# Side-chain requirements of a minibinder for a transport-associated OB domain

A surface that mixes exposed hydrocarbon with charged groups poses two chemical problems at once: a binder must cover the nonpolar part while leaving the polar groups either solvated or paired. The target here, a transport-associated OB type 2 domain-containing protein, presented such a surface, and the starting design was a 63-residue minibinder that met it with two helices.

Target sequence: MNRGNIEQVGSPLELYKSPRNLFVAGFIGSPKMNFVTGAYAQNLGADTIGVRPEHVLLSTESGDWQGRVNHAEHLGSDTFLHIEADGIGAITARGTGDFPARAGDTVYMTPDKNRIHKFNEKGTAIQ

Starting binder: HNYSSLSRRERERLLRILLRIFEALARAYKEAERNGASEELTNRIAFMAWRTERAMEEVLAAQ

A model of the two together, with the target as the first chain:
């Protein structure tokens, strides 16, 4: 199986089944922001929060979210980890080149509270 | 959010509309970046695109 859905783009139905790939393809390069809904966002007073990959703090020991690394992607001098966070969803985080995590490893994530963007249900930014 | 009452043809039509909206938002994002737009504007466009993608996922899941 190749990286996600690209190898199977031979069918129009496959395109409709994987709209997240359209989102990534439409924004050239890595995603610019992670979006999180549910209880985590609600506890921050929002319907949805956004946090950029570089503002997701990574740890091997503790954090607000726990997940497993799907793969690492090298873009220039940065390494981006693609993580499936339990109860949260897919998260992209920027790691330092020496962060000790490989595919399959458990990692912890904490969005930097000073860099979170909050949105209400209508999509309006709130404080 | 309640797409299960739509026929298959209605869902396919909705998906095409949502895809056009998504593509327009992606173009708007690239143009805003090219023009040096504020982080607030580009983040809002990204959020709208993400909501459109979620809507498409919900339509697909209603089968």
């Amino acid at each position: 199986m190749n990286r996600g859905n690209i190898e199977q783009v031979g069918s129009p139905l496959e395109l409709y089944k994987s709209p997240r790939n359209l989102f990534v393809a439409g924004f050239i390069g890595s995603p610019k922001m992670n979006f999180v809904t549910g209880a985590y966002a609600q506890n921050l007073g929002a319907d949805t929060i956004g946090v950029r990959p570089e503002h997701v703090l990574l740890s091997t020991e503790s954090g607000d979210w726990q997940g497993r690394v799907n793969h690492a992607e090298h873009l220039g001098s940065d390494t981006f980890l693609h993580i499936e966070a339990d109860g949260i969803g897919a998260i992209t985080a920027r790691g330092t080149g020496d962060f000790p995590a490989r595919a399959g490893d458990t990692v912890y994530m904490t969005p930097d509270k000073n860099r979170i963007h909050k949105f209400n249900e209508k999509g309006t930014a709130i404080q | 959010h309640n797409y299960s009452s739509l026929s298959r043809r209605e869902r396919e039509r909705l998906l095409r509309i949502l895809l056009r909206i998504f593509e327009a938002l992606a173009r708007a994002y690239k143009e805003a970046e090219r023009n040096g737009a504020s982080e607030e504007l580009t983040n809002r466009i990204a959020f709208m695109a993400w909501r459109t993608e979620r809507a498409m996922e919900e339509v697909l899941a209603a089968q």

At the outset, binder A46, F47 and W50 in the second helix lay against target F35, while binder E39 formed a salt bridge with target R52. All structures and binding effects described here came from computation rather than measurement. Each candidate was built from, and compared with, the best design so far, called the reference.

## 1. K30H and F47L

With K30H and F47L, the candidate ranked far better than the starting design and became the reference. Binder L47 kept the phenylalanine's contacts with target F35, F119 and G123 but gave up T48, and binder R51 gained a salt bridge to target D47 and hydrogen bonds to T48 and the N120 backbone. The smaller leucine may have made room for this polar network. However, binder position 30 also changed partners, from target I28 to F27, so the credit could not be divided.

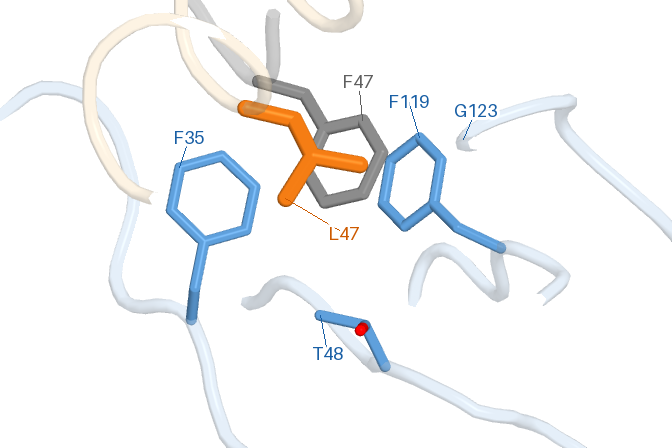
F47L is shown with target F35, T48, F119 and G123, with the old side chain gray, the new one orange and target residues blue. Each close-up shows one of several predicted models, with close polar atoms joined by dashes; the text goes by what most predictions agree on, which may be fewer bonds.

## 2. R16E

R16E alone came out ahead in the prediction and was carried forward. The binder's arginine had rested against target P12 from the first helix, whereas the glutamate found no lasting partner. The contacts therefore did not explain the gain, although a charge effect on this arginine-rich helix was conceivable.

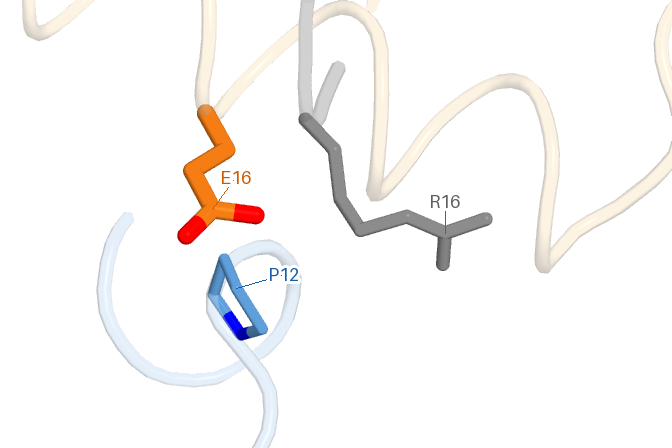
R16E is shown near target P12.

## 3. R8S and A46V

The pairing of R8S with A46V ranked far worse and was discarded. Binder position 8 had no stable target contact with either residue. In the second helix, A46 had touched target P31 and F35, but valine retained only F35. Its branched side chain, which also favors helices less, may have been too bulky for that space.

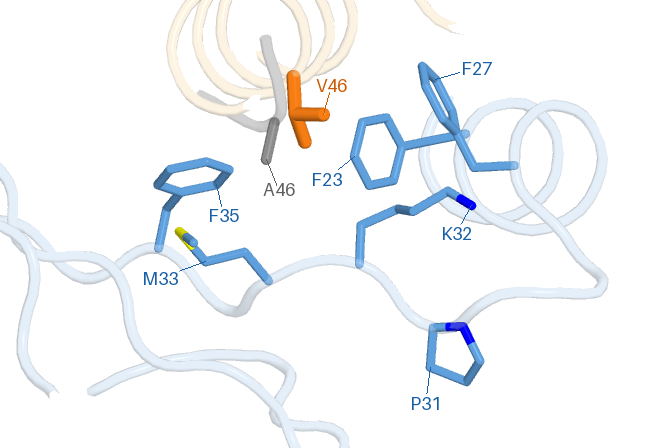
A46V is shown among target F23, F27, P31, K32, M33 and F35.

## 4. A46G and L60I

A46G and L60I together came out behind in the prediction, leaving the reference unchanged. Without its methyl group, binder position 46 lost target P31 and only grazed F35, while I60 lost the leucine's contact with target Y16. Either loss could have mattered, as could the flexibility that glycine brings to a helix.

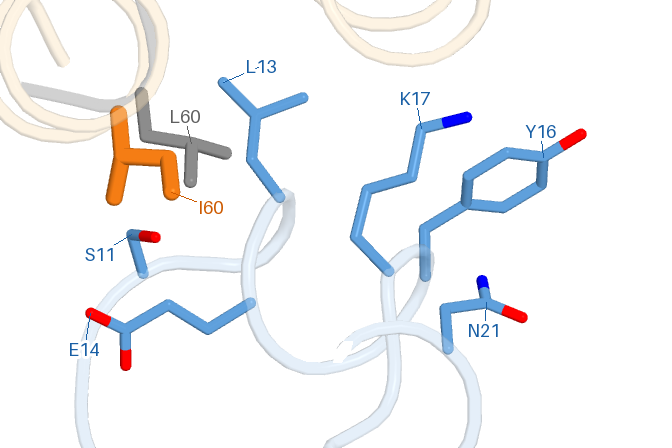
L60I is shown near target S11, L13, E14, Y16, K17 and N21.

## 5. N43A and L60I

Combining N43A with L60I gave a candidate that ranked better, and both substitutions were kept. Binder N43 had lain against target M33 and F119 and hydrogen-bonded to H117; alanine made simple nonpolar contact with M33 and H117. Binder I60 moved from target Y16 to P19, while binder E39 gained a salt bridge to target R115 and binder E40 reached target A125. A small, helix-favoring residue may have seated the second helix more comfortably. The result also suggested that A46G had been the main liability in candidate 4.

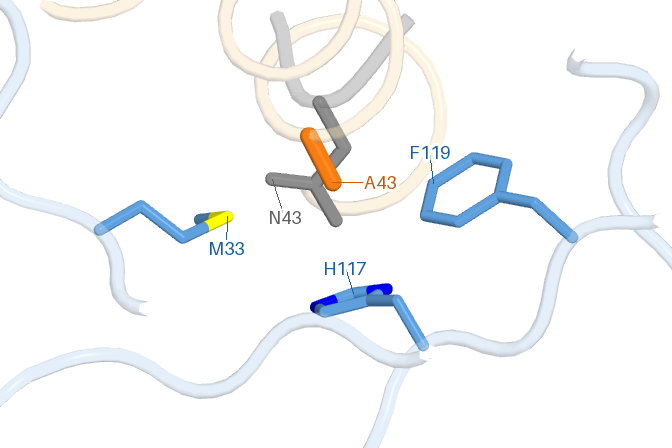
N43A is shown with target M33, H117 and F119.

## 6. E12S and E53N

The candidate carrying E12S and E53N ranked far worse and was set aside. It could not be placed on the target with confidence, although neither binder glutamate had held a persistent contact. Serine and asparagine both favor helices less than glutamate does, so a destabilized binder was one possible explanation.

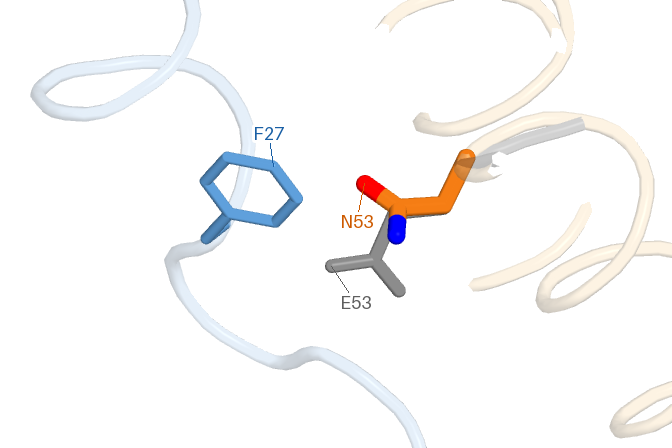
E53N is shown near target F27, with the variant laid onto the earlier design's pose.

## 7. E16I and E33K

E16I with E33K ranked worse than the reference, which was retained. Binder position 16 merely traded a glancing contact with target Y16 for one with target L15. Lysine at binder position 33 removed the salt bridge to target R52, plausibly replacing attraction with repulsion. The binder shifted, gaining contacts with target R20 and I28 but losing others, including the hydrogen bond from its H30 to the target G29 backbone.

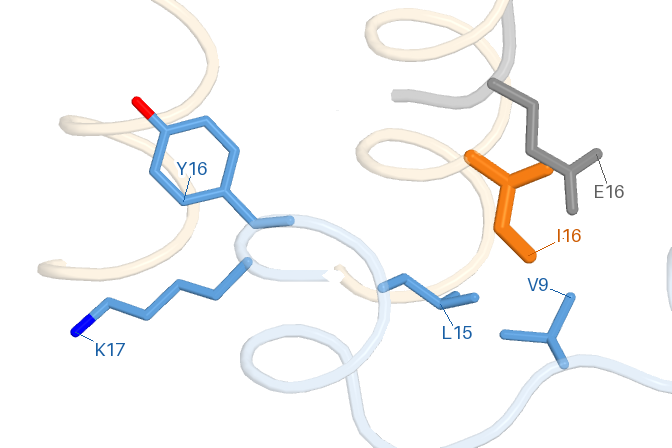
E16I is shown near target V9, L15, Y16 and K17.

## 8. E16Y and A46V

E16Y and A46V left the candidate far behind in the prediction, and neither was kept. The new tyrosine lay against target L15, but binder V46 touched only target F35, where alanine had also reached M33. In the altered pose, binder Y29 left target P31 and R52 for F27 and K32. Valine had now accompanied large losses with different partner substitutions, strengthening the inference that position 46 had little spare room.

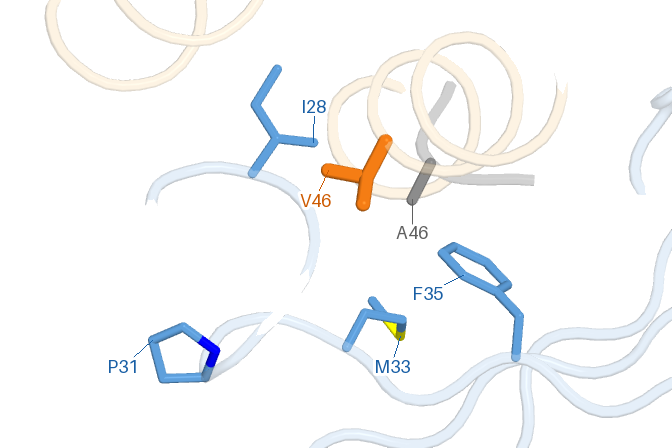
A46V is shown with target I28, P31, M33 and F35.

## 9. L15I and Y29L

A candidate bearing L15I and Y29L ranked worse and was dropped. Binder position 15 lacked a regular partner before and after. Binder Y29 had set its ring against target P31 and hydrogen-bonded to R52, and leucine did neither. As the pose changed, binder A46 and A49 also lost target M33 and P31, respectively, suggesting that the tyrosine helped to position both helices.

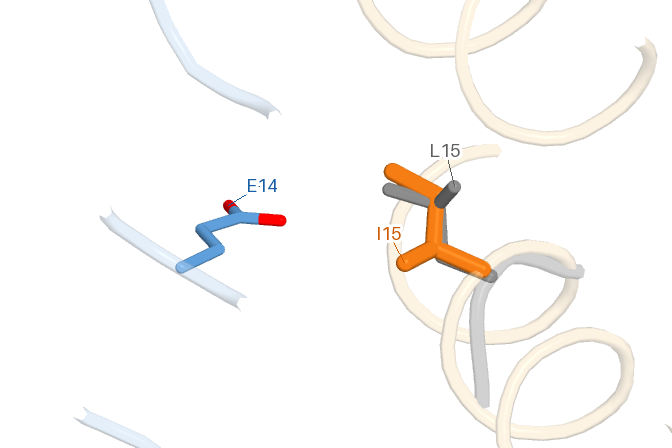
L15I is shown near target E14, with the old binder laid onto the new pose.

## 10. E33A and A43E

With E33A and A43E, the prediction put the candidate far behind, so the reference stood. Binder A33 lost the salt bridge to target R52. Binder E43 formed its own, hydrogen-bonded to target H117 and added contact with F119, yet the pose moved and binder Y29 and H30 lost their partners. Supplying the charge from the second helix evidently did not compensate, perhaps because a carboxylate was costly to bury beside target M33 and F119.

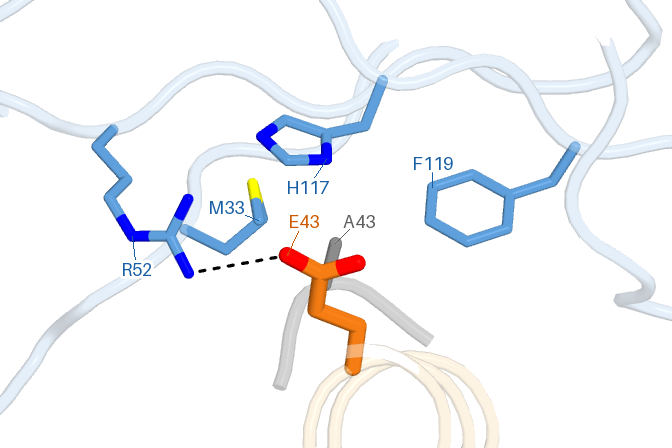
A43E is shown with target M33, R52, H117 and F119.

## 11. T42V and E53K

T42V and E53K came out ahead in the prediction and entered the reference. Binder T42 had hydrogen-bonded to target R52, which the similarly shaped but nonpolar valine only brushed. Binder E39 switched its salt bridge from target R115 to R52, so removing the hydroxyl may have freed that arginine for a charged partner. Binder position 53 made no sustained contact in either form, but a contribution from its charge reversal could not be excluded.

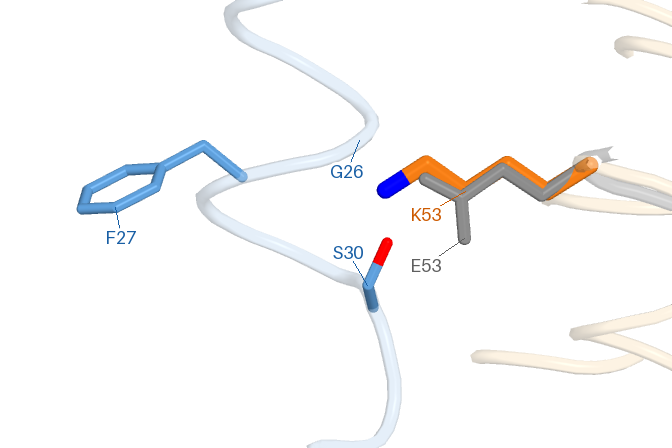
E53K is shown near target G26, F27 and S30.

## 12. E40W and K53T

The E40W and K53T candidate ranked far worse and was not pursued. Binder W40 touched target A125, just as glutamate had, while T53 acquired contacts with target P19 and F23. These came with a displaced pose, in which binder F22, Y29 and H30 left target S30, P31 and G29. The added nonpolar surface may have favored a poorer arrangement.

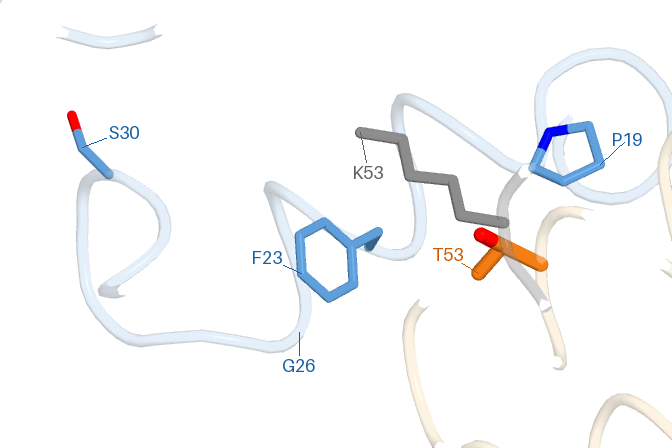
K53T is shown with target P19, F23, G26 and S30.

## 13. R9E and L14I

R9E together with L14I came out behind in the prediction, and both were rejected. Neither binder position engaged the target consistently, before or after, although the pose shifted. The contacts offered no explanation.

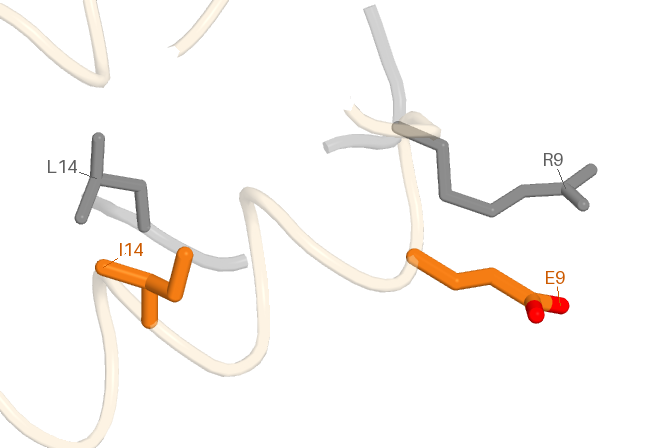
L14I and R9E are shown, with no target residue close enough to be drawn.

## 14. E33F

On its own, E33F ranked worse and was not adopted. The binder's phenylalanine lay against target R52 but could not replace the glutamate's salt bridge, and binder E39 moved from that arginine back to target R115. This isolated substitution supported the inference from candidates 7 and 10 that position 33 was valuable for its negative charge.

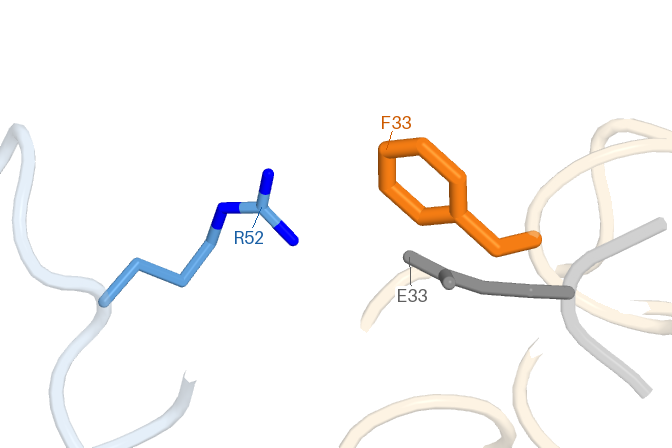
E33F is shown with target R52.

## 15. H30R and I60L

H30R and I60L ranked about level with the reference, which stayed in place. Binder R30 only skimmed target G29, losing the histidine's backbone hydrogen bond, while L60 reached target K17 and L22 where isoleucine had lacked a firm contact. The effects may have been small or may have offset each other.

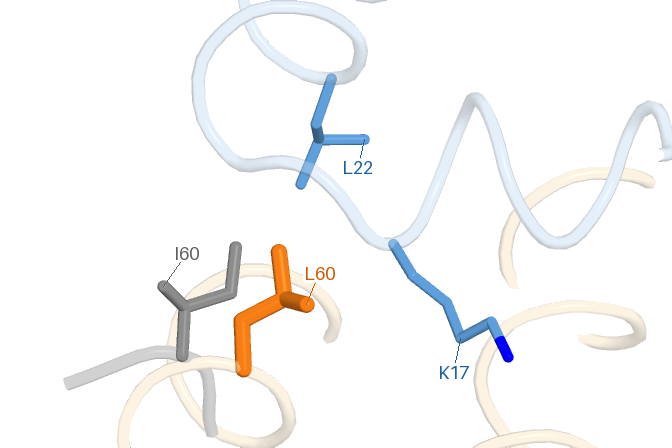
I60L is shown with target K17 and L22.

## 16. Y29L

Y29L, made alone, came out behind in the prediction, and tyrosine was retained. Binder L29 met target F27 and K32 instead of P31. The binder shifted, adding some first-helix contacts, but its F22, H30 and A46 lost target S30, G29 and M33. As in candidate 9, the aromatic ring appeared to help hold the interface in register.

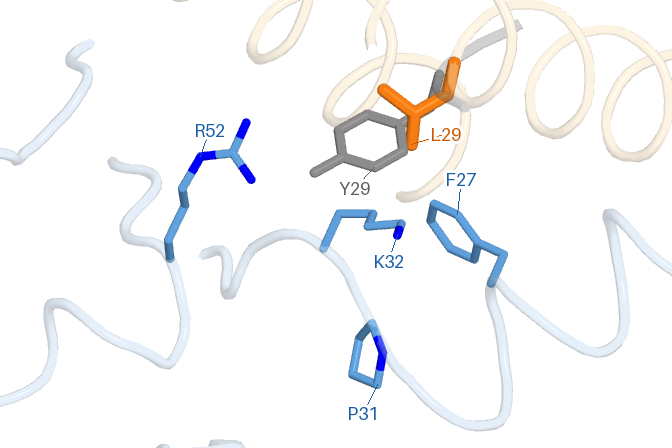
Y29L is shown with target F27, P31, K32 and R52.

## 17. R27S and H30R

The combination of R27S and H30R ranked about the same as the reference and did not replace it. Binder position 27 remained without a regular partner, and R30 here preserved the hydrogen bond to the target G29 backbone, which either side chain could evidently supply. Added contacts with target P12, P19 and F23 brought no net predicted benefit.

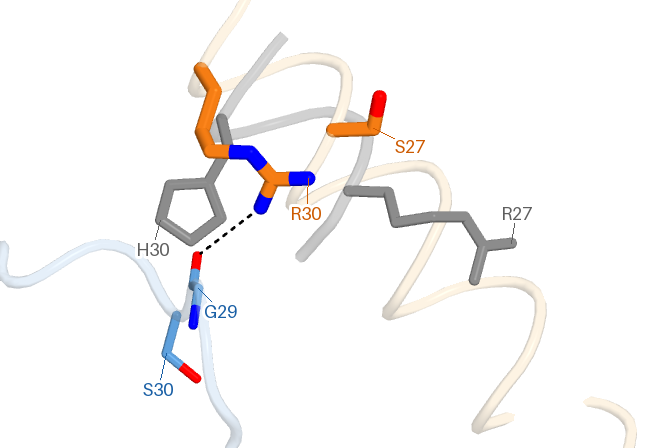
H30R and R27S are shown near target G29 and S30.

## 18. L15E and A43R

L15E with A43R ranked worse, so the reference was unchanged. Binder L15 had by then been lying against target Y16, with a backbone hydrogen bond, and glutamate lost both interactions. Binder R43 added target F119 and a hydrogen bond to H117, but the pose moved and binder E39 and A46 lost target R52 and M33. As in candidate 10, a long, charged residue at position 43 may have crowded its neighbors.

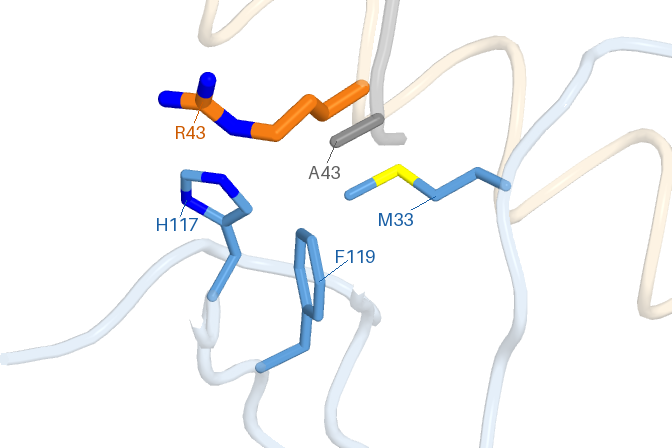
A43R is shown with target M33, H117 and F119.

## The resulting design and the preferences of the site

Candidate 11 was the best overall. It carried R16E, K30H, T42V, N43A, F47L, E53K and L60I, ranked far better than the starting design, and had a confidently predicted interface.

Final binder: HNYSSLSRRERERLLEILLRIFEALARAYHEAERNGASEELVARIALMAWRTKRAMEEVIAAQ

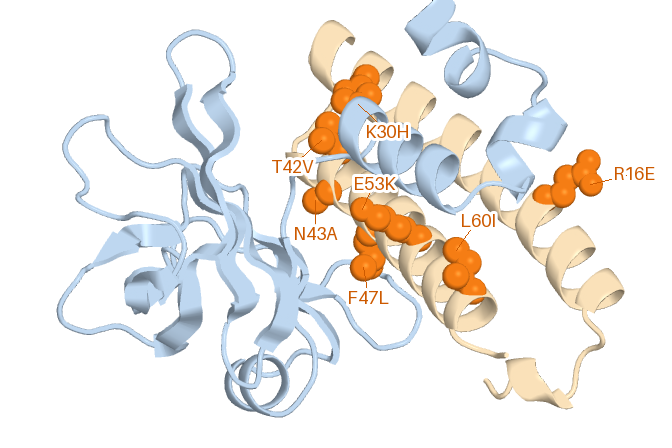
The whole final complex is shown with the target pale blue, the binder pale orange and the side chains that differ from the start as orange spheres.

The predictions favored a second helix with compact nonpolar residues at its center: alanine at binder positions 43 and 46, against target M33, H117, P31 and F35, and leucine at 47, against target F35, F119 and G123. These preferences were inferred from paired substitutions. Alongside them, binder W50 covered target F35 and T37, R51 paired with target D47, and R44 bonded to the target G123 backbone, although these three were never varied.

In the first helix, the predictions favored tyrosine over leucine at binder position 29, against target P31, and glutamate at 33, which shared target R52 with binder E39. Glutamate was also preferred to arginine at binder position 16, while position 30 accepted histidine or arginine beside the target G29 backbone. The changes to avoid were valine or glycine at binder position 46, long charged side chains at 43, and loss of the ring at 29 or the acid at 33. Extra contacts did not improve the predicted binding when they came at the cost of the established pose.